Q: The target is the S4 domain-containing protein YaaA from Paenibacillus.

Target sequence: MSSVNPPEDNRKDEQALKPISIQTEYIKLDQFLKLADCVSTGGMAKALLQEGQVRVNGEPEERRGRKLYPGDTVEVEDNGSFEVTAGA

Starting nanobody: EVQLVESGGGLVQPGGSLTLSCAASGSIFSLYIMAWYRQAPGKKRELVAEIDTGGEIYYMDSVKGRFTISRDNAKNSVYLQMNSLRAEDTAVYYCAAEKYTGDDYYEEHWGQGTLVTVSS

Modelled complex:
């Protein structure tokens, strides 16, 4: 008789992924970058995006209005990596 | 249809001032993020200043403290007050308007540009 085992669950991103909680259903990327203290304004976020310095879920992103939901990840050159999380 | 018309460019001495204006033709100007860009010969176009729909303002580092962006939604206009001008501010200045309505939809409109020359 063989037993049934569930597949191994190796979740993990062991990088220094900083959680940033949001209180809404989603947040726009430029607002997220402000919330994560990577930029001081949406215009600065636009400058970073136009320079190709931002990835969302591992893919280059140039749109400042990209919607981010809990579970999405954002990588910013020279600022680190972040995860969008749901708040209270 | 949104059209942008810049004015106010010209020749000015170092240390001088100019005010750039950008008049928009369109019924819902208040929904657009407004920006000034500039492009000097042989250089990439760069974002100089931006003012969003809520009045939040960005300046590039080299103009901070010398340039002031403002908008007047009643007049469908955005302005760039440029003080303490330097030779490196010489460029064609462009007014831009942008609005996004979702992940895949983005409106962007540009003026024809106005030349600012700072020369001693």
């Amino acid at each position: 008789m063989s037993s049934v085992n569930p597949p191994e669950d190796n979740r993990k991103d062991e990088q220094a992924l900083k959680p940033i909680s949001i209180q809404t259903e989603y947040i726009k990327l430029d607002q997220f970058l402000k919330l994560a203290d990577c930029v001081s304004t949406g215009g600065m976020a636009k400058a970073l995006l136009q320079e190709g310095q931002v990835r969302v879920n591992g893919e280059p992103e140039e749109r400042r209005g990209r919607k981010l939901y809990p579970g999405d990840t954002v990588e910013v050159e020279d600022n680190g990596s972040f995860e969008v999380t749901a708040g209270a | 249809e949104v059209q942008l018309v810049e004015s106010g460019g010209g020749l000015v001495q170092p240390g001088g001032s100019l005010t750039l204006s950008c008049a928009a033709s369109g019924s819902i100007f208040s929904l657009y993020i407004m920006a000034w860009y500039r492009q000097a010969p042989g250089k990439k176009r760069e974002l100089v200043a931006e003012i969003d729909t809520g009045g939040e303002i960005y300046y590039m580092d080299s103009v901070k403290g010398r340039f002031t962006i403002s908008r007047d939604n009643a007049k469908n206009s955005v302005y760039l007050q440029m003080n303490s001008l330097r030779a490196e501010d010489t460029a064609v200045y462009y007014c831009a308007a942008e609005k996004y309505t979702g992940d895949d939809y983005y409106e962007e409109h540009w003026g024809q540009g106005t030349l600012v020359t700072v020369s001693s």

A: All structures and binding effects here are computed, and none has been checked by experiment.

Q: Numbering each chain sequentially, what comes of changing the binder's glutamate 56 to glutamine and aspartate 103 to glutamate?

A: The starting design has no reliable pose, so neither residue has assignable contacts. Predicted binding is reduced. The mutant's placement is also uncertain, leaving the cause unexplained.

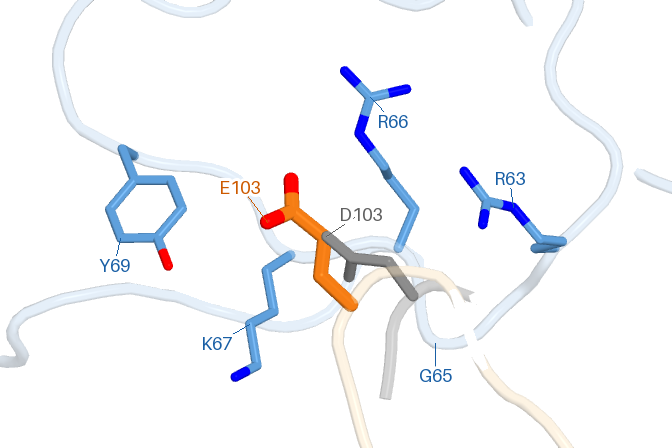
Aspartate 103 to glutamate, with the old side chain gray, the new one orange, and target residues including Arg63 and Lys67 blue. Here and below, any dashes link polar atoms that lie close in one sampled model; the text goes by what most predictions agree on, which may be fewer bonds.

Q: What about glutamate 50 to phenylalanine and glutamate 56 to phenylalanine, both in CDR2?

A: Their original partners are likewise unknown. The calculation disfavors the pair. No dependable pose emerges, though losing two acids may suit this lysine- and arginine-bearing target poorly.

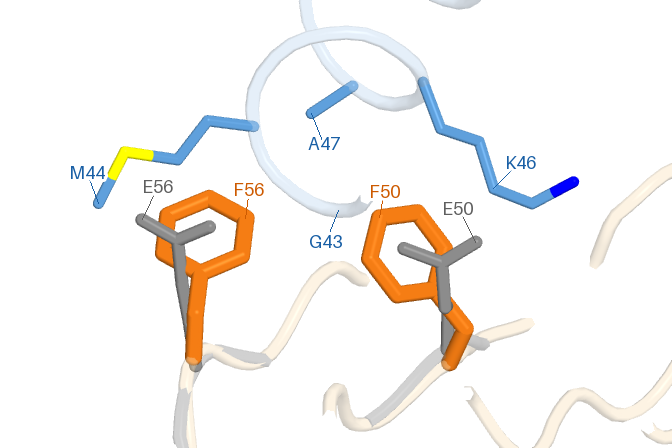
Overlay of glutamates 50 and 56 to phenylalanine, near target Met44 and Lys46.

Q: And isoleucine 28 to serine in CDR1, with glycine 102 to aspartate in CDR3?

A: Neither has defined contacts beforehand. Predicted binding is improved, and this mutant becomes the working design. A credible pose appears, with Asp102 hydrogen-bonding through its backbone to target Lys67 and Ser28 making no lasting contact. Replacing flexible glycine may steady the loop, but either substitution could contribute.

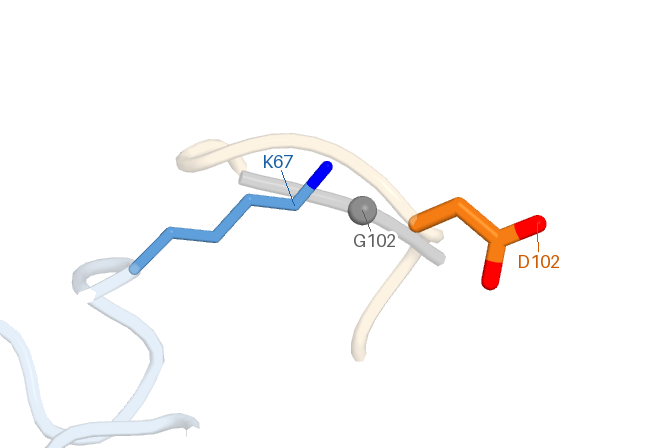
Overlay of glycine 102 to aspartate, beside target Lys67.

Q: How do tyrosine 58 to valine and aspartate 103 to tyrosine fare?

A: Tyr58 in CDR2 rests against the target's helical Gly43, Met44 and Ala47, while Asp103 grazes target Lys67. Predicted binding is much weaker. The pose becomes uncertain, perhaps because valine cannot cover the helix as a ring does.

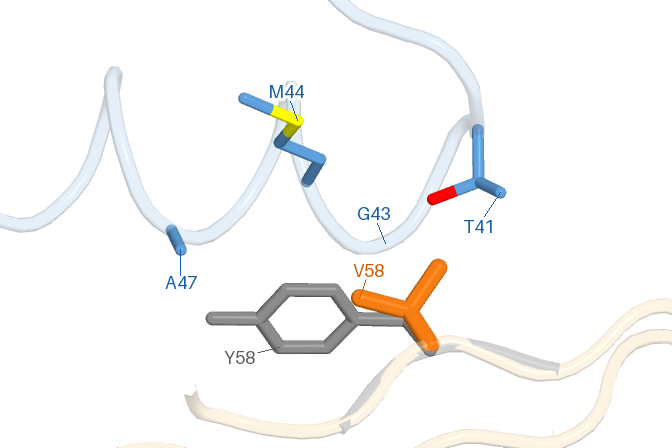
Overlay of tyrosine 58 to valine, near target Gly43, Met44 and Ala47.

Q: What about aspartate 104 to glutamate and tyrosine 106 to aspartate, in CDR3?

A: Asp104 brushes target Arg63, Gly65, Arg66 and Lys67; Tyr106 has no stable partner. Predicted binding is greatly improved, and both substitutions join the working design.

Glu104's backbone hydrogen-bonds to target Arg63, and Asp106 bonds to the backbone of target Gly65. Binder Glu98 now lies against target Arg64 and binder Glu108 pairs with target Lys46, while binder Tyr37 and Glu50 lose links to target Gln50 and Lys46, respectively. Extra negative charge plausibly suits this basic target loop.

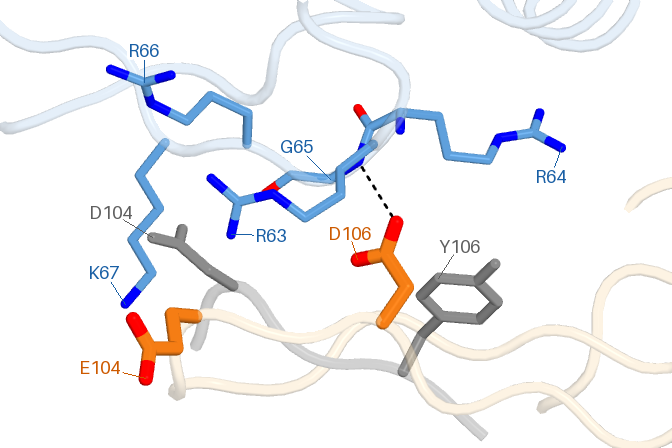
Aspartate 104 to glutamate and tyrosine 106 to aspartate, along target Arg63 through Lys67.

Q: And glutamate 50 to serine with glutamate 104 to glutamine?

A: Glu50 touches target Gly43, hydrogen-bonds to its backbone and forms a salt bridge with target Arg64. Glu104 has its backbone bond to target Arg63. The calculation strongly disfavors this mutant. It cannot be placed reliably, possibly because two attracting charges are gone.

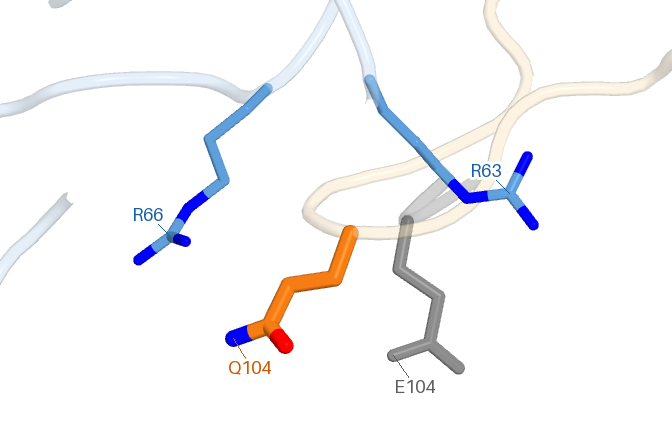
Glutamate 104 to glutamine, near target Arg63 and Arg66.

Q: What follows from glycine 54 to serine and glutamate 104 to aspartate?

A: Gly54 in CDR2 has no persistent contact, and Glu104 bonds to target Arg63. Predicted binding is stronger, so the working design takes both.

Ser54 remains unengaged. The restored Asp104 forms a salt bridge with target Arg63, leans on Arg66 and bonds to the Lys67 backbone. Binder Tyr105 gains a hydrogen bond to target Arg63, and the backbones of binder Thr101 and Asp103 bond to target Lys28, which binder Tyr100 no longer packs against. The shorter acid may seat CDR3 better, although its effect is not isolated.

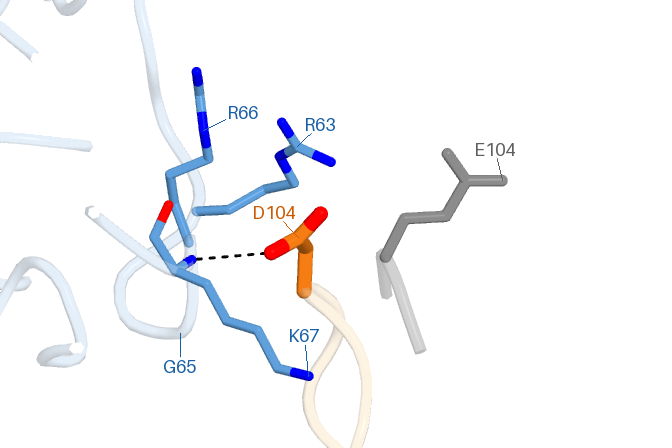
Glutamate 104 to aspartate, near target Arg63, Arg66 and Lys67.

Q: What about glutamate 50 to tyrosine and glutamate 56 to leucine?

A: Glu50 holds target Gly43 and Arg64. Glu56 forms a salt bridge with target Lys34, touches Thr41 and bonds to the Gly42 backbone. Predicted binding is sharply reduced. No trustworthy pose remains, probably because neither replacement can form a salt bridge.

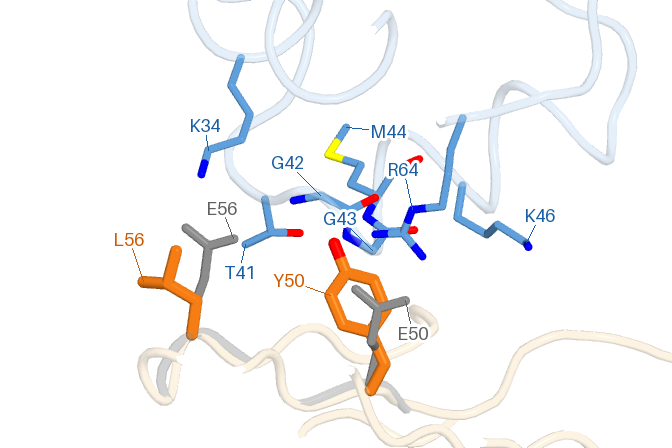
Overlay of glutamate 50 to tyrosine and glutamate 56 to leucine, near target Lys34 and Arg64.

Q: And glutamate 98 to valine with tyrosine 100 to lysine, in CDR3?

A: Glu98 pairs with target Lys46 and Arg64; Tyr100 hydrogen-bonds to target Asp30 and Gln31. Predicted binding is far weaker. The pose is unresolved, and removing an acid while adding a base likely works against this positive surface.

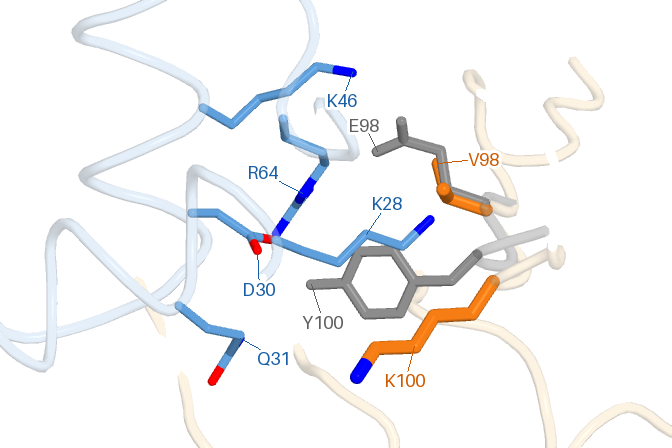
Overlay of glutamate 98 to valine and tyrosine 100 to lysine, near target Asp30 and Lys46.

Q: How about aspartate 104 to glycine and aspartate 106 to leucine?

A: Asp104 engages target Arg63, Arg66 and Lys67, whereas Asp106 now only skims target Arg64 and Gly65. The pair is heavily disfavored by the calculation. Placement becomes unreliable, perhaps through lost charge attraction and a looser loop.

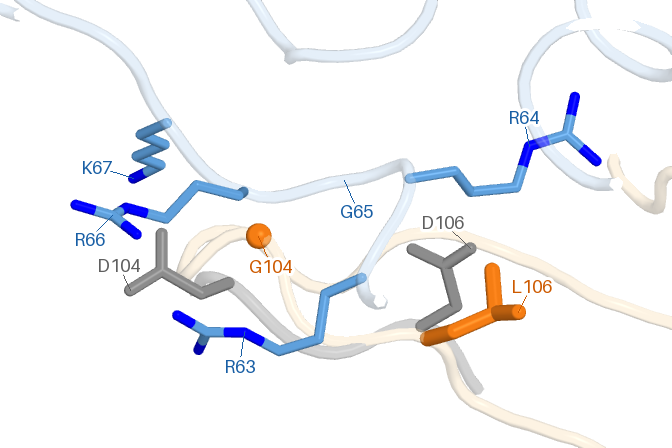
Aspartate 104 to glycine and aspartate 106 to leucine, along target Arg63 through Lys67.

Q: What do aspartate 102 to threonine and tyrosine 105 to valine do?

A: Asp102's backbone bonds to target Lys67, and Tyr105 both bonds to and lies against target Arg63. Predicted binding is greatly reduced. Thr102 disengages, Val105 scarcely reaches that arginine, and binder Tyr58 and Asp103 lose contacts with target Ala47 and Lys28. Although binder Tyr100 regains packing on that lysine, two beta-branched residues may distort CDR3.

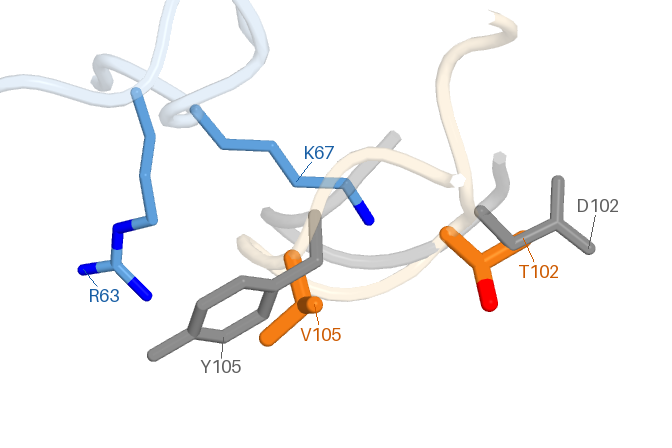
Aspartate 102 to threonine and tyrosine 105 to valine, near target Arg63 and Lys67.

Q: And threonine 101 to aspartate with tyrosine 105 to aspartate?

A: Thr101's backbone bonds to target Lys28, and Tyr105 holds target Arg63. Predicted binding is much weaker. Asp101 only grazes the lysine, Asp105 has no steady partner, and binder Glu50, Asp103 and Asp104 each lose a contact. Binder Asp106 gains a salt bridge to target Arg63, but added charge apparently cannot replace the lost fit.

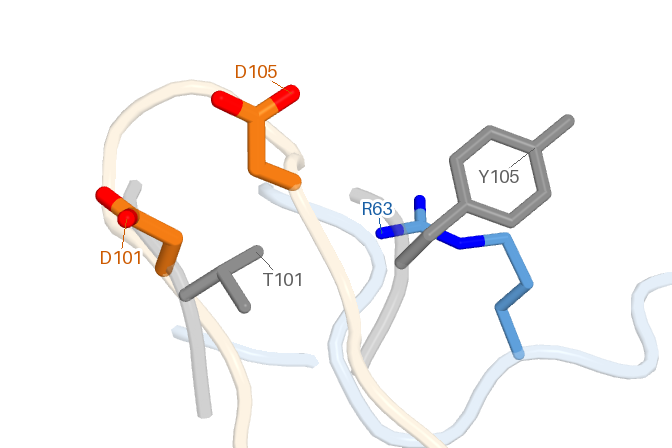
Threonine 101 and tyrosine 105 to aspartate, beside target Arg63.

Q: What about glutamate 50 to aspartate and tyrosine 58 to phenylalanine?

A: Glu50 spans target Gly43 and Arg64, while Tyr58 covers the target helix. The calculation strongly disfavors even these conservative substitutions. There is no clear pose; the glutamate's reach, the tyrosine's hydroxyl or both may matter.

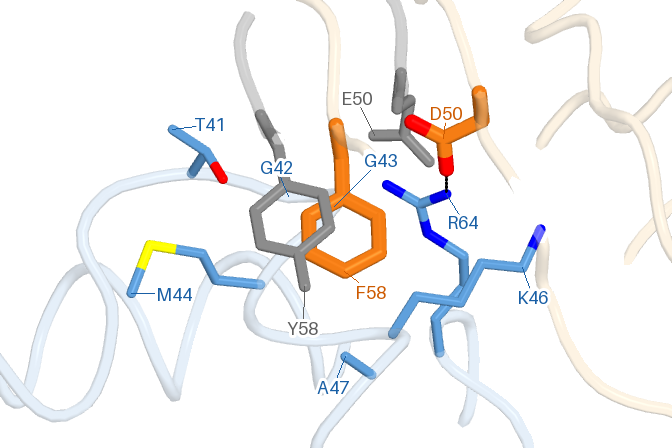
Glutamate 50 to aspartate and tyrosine 58 to phenylalanine, near target Gly43 and Arg64.

Q: And tyrosine 100 to threonine with aspartate 104 to asparagine?

A: Tyr100 bonds to target Asp30 and Gln31, and Asp104 pairs with target Arg63. Predicted binding is reduced. Thr100 shifts to target Lys28 and Gly65, while Asn104 trades the salt bridge for a backbone bond. Binder Asp106 gains hydrogen bonds, but Thr101, Asp103 and Tyr105 lose theirs, suggesting only partial compensation.

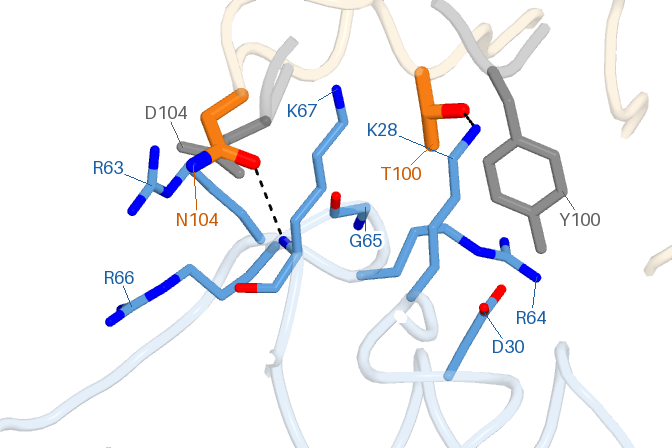
Tyrosine 100 to threonine and aspartate 104 to asparagine, near target Lys28, Asp30 and Arg63.

Q: How do glutamate 56 to isoleucine and tyrosine 100 to glutamine fare?

A: Glu56 contacts target Lys34, Thr41 and Gly42; Tyr100 contacts target Asp30 and Gln31. Predicted binding is far weaker. Of those partners, Ile56 keeps only Thr41 and Gln100 only Asp30. New bonds from binder Tyr37 to target Lys46 and Gln50 seemingly cannot offset the lost polar contacts.

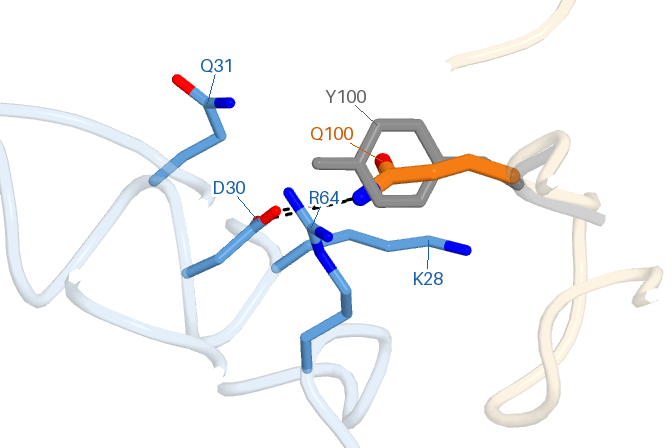
Tyrosine 100 to glutamine, near target Asp30 and Gln31.

Q: What about glutamate 50 to arginine and tyrosine 58 to leucine?

A: Both original residues touch target Gly43, and Glu50 pairs with target Arg64. Predicted binding is severely reduced. The pose is indeterminate; arginine plausibly repels the target's positive charges, and leucine may fit the helix poorly.

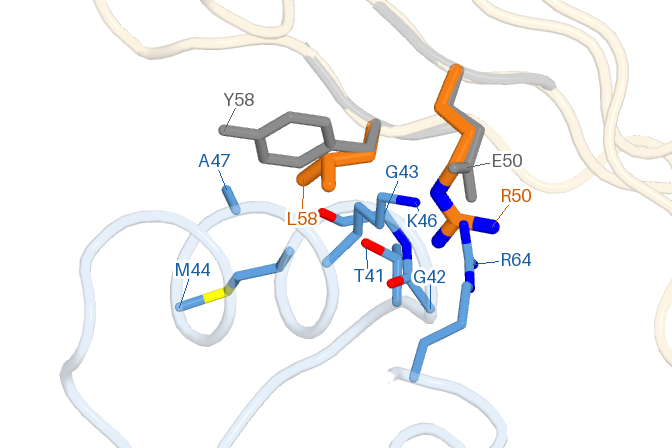
Overlay of glutamate 50 to arginine and tyrosine 58 to leucine, near target Gly43 and Arg64.

Q: And tyrosine 58 to asparagine with tyrosine 105 to glutamine?

A: The rings lie against the target's helix and Arg63, respectively. The calculation heavily disfavors this mutant. It has no convincing pose, perhaps because amides offer hydrogen bonds without broad packing surfaces.

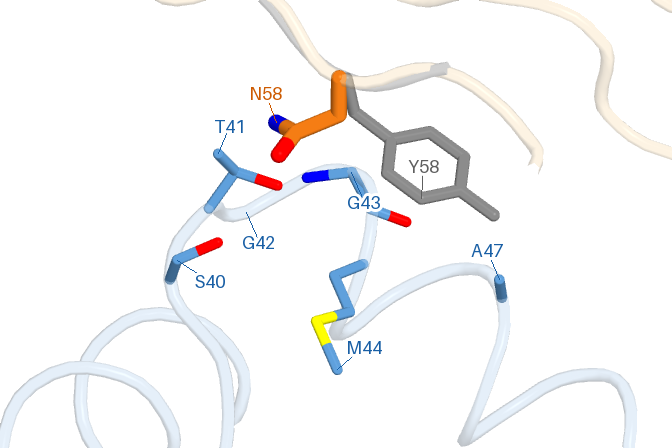
Overlay of tyrosine 58 to asparagine, near target Gly43, Met44 and Ala47.

Q: What comes of threonine 101 to leucine and aspartate 106 to proline?

A: Thr101 bonds to target Lys28, and Asp106 skims target Arg64 and Gly65. Predicted binding is much weaker. Neither replacement holds a contact, binder Tyr105 releases target Arg63, and binder Tyr100 loses packing on target Asp30. Binder Glu50 gains a salt bridge to target Lys46, but a reshaped CDR3 probably costs more.

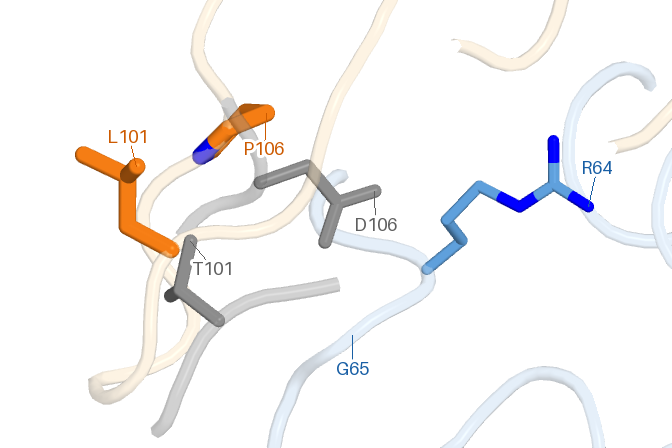
Threonine 101 to leucine and aspartate 106 to proline, near target Arg64 and Gly65.

Q: Which design is best overall?

A: The working design carrying isoleucine 28 to serine, glycine 54 to serine, glycine 102 to aspartate and tyrosine 106 to aspartate. Its modelled interface is confident, and predicted binding is far stronger than at the start.

Its sequence: EVQLVESGGGLVQPGGSLTLSCAASGSSFSLYIMAWYRQAPGKKRELVAEIDTSGEIYYMDSVKGRFTISRDNAKNSVYLQMNSLRAEDTAVYYCAAEKYTDDDYDEEHWGQGTLVTVSS

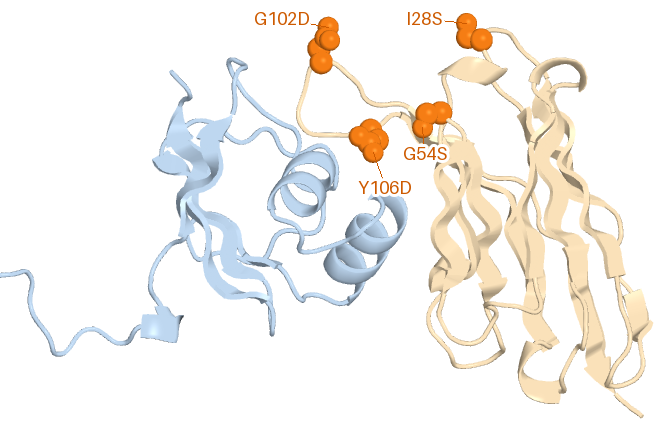
The whole complex, target pale blue and binder pale orange, with side chains differing from the start as orange spheres.

Q: What does this target want from a binder?

A: The predictions favor acids placed against the target's basic residues: binder Glu50 and Glu98 at Arg64, Glu98 and Glu108 at Lys46, Glu56 at Lys34, and Asp104 at Arg63. They also favor binder tyrosines at 100, facing target Asp30 and Gln31, at 105, along target Arg63, and at 58, covering the target's Gly43 helix alongside framework Leu47.

Binder residues 101 to 103 bond through their backbones, so loop shape appears important too. Mutants that remove these acids or rings, add positive charge or put proline at 106 are disfavored, though paired substitutions leave each residue's share uncertain.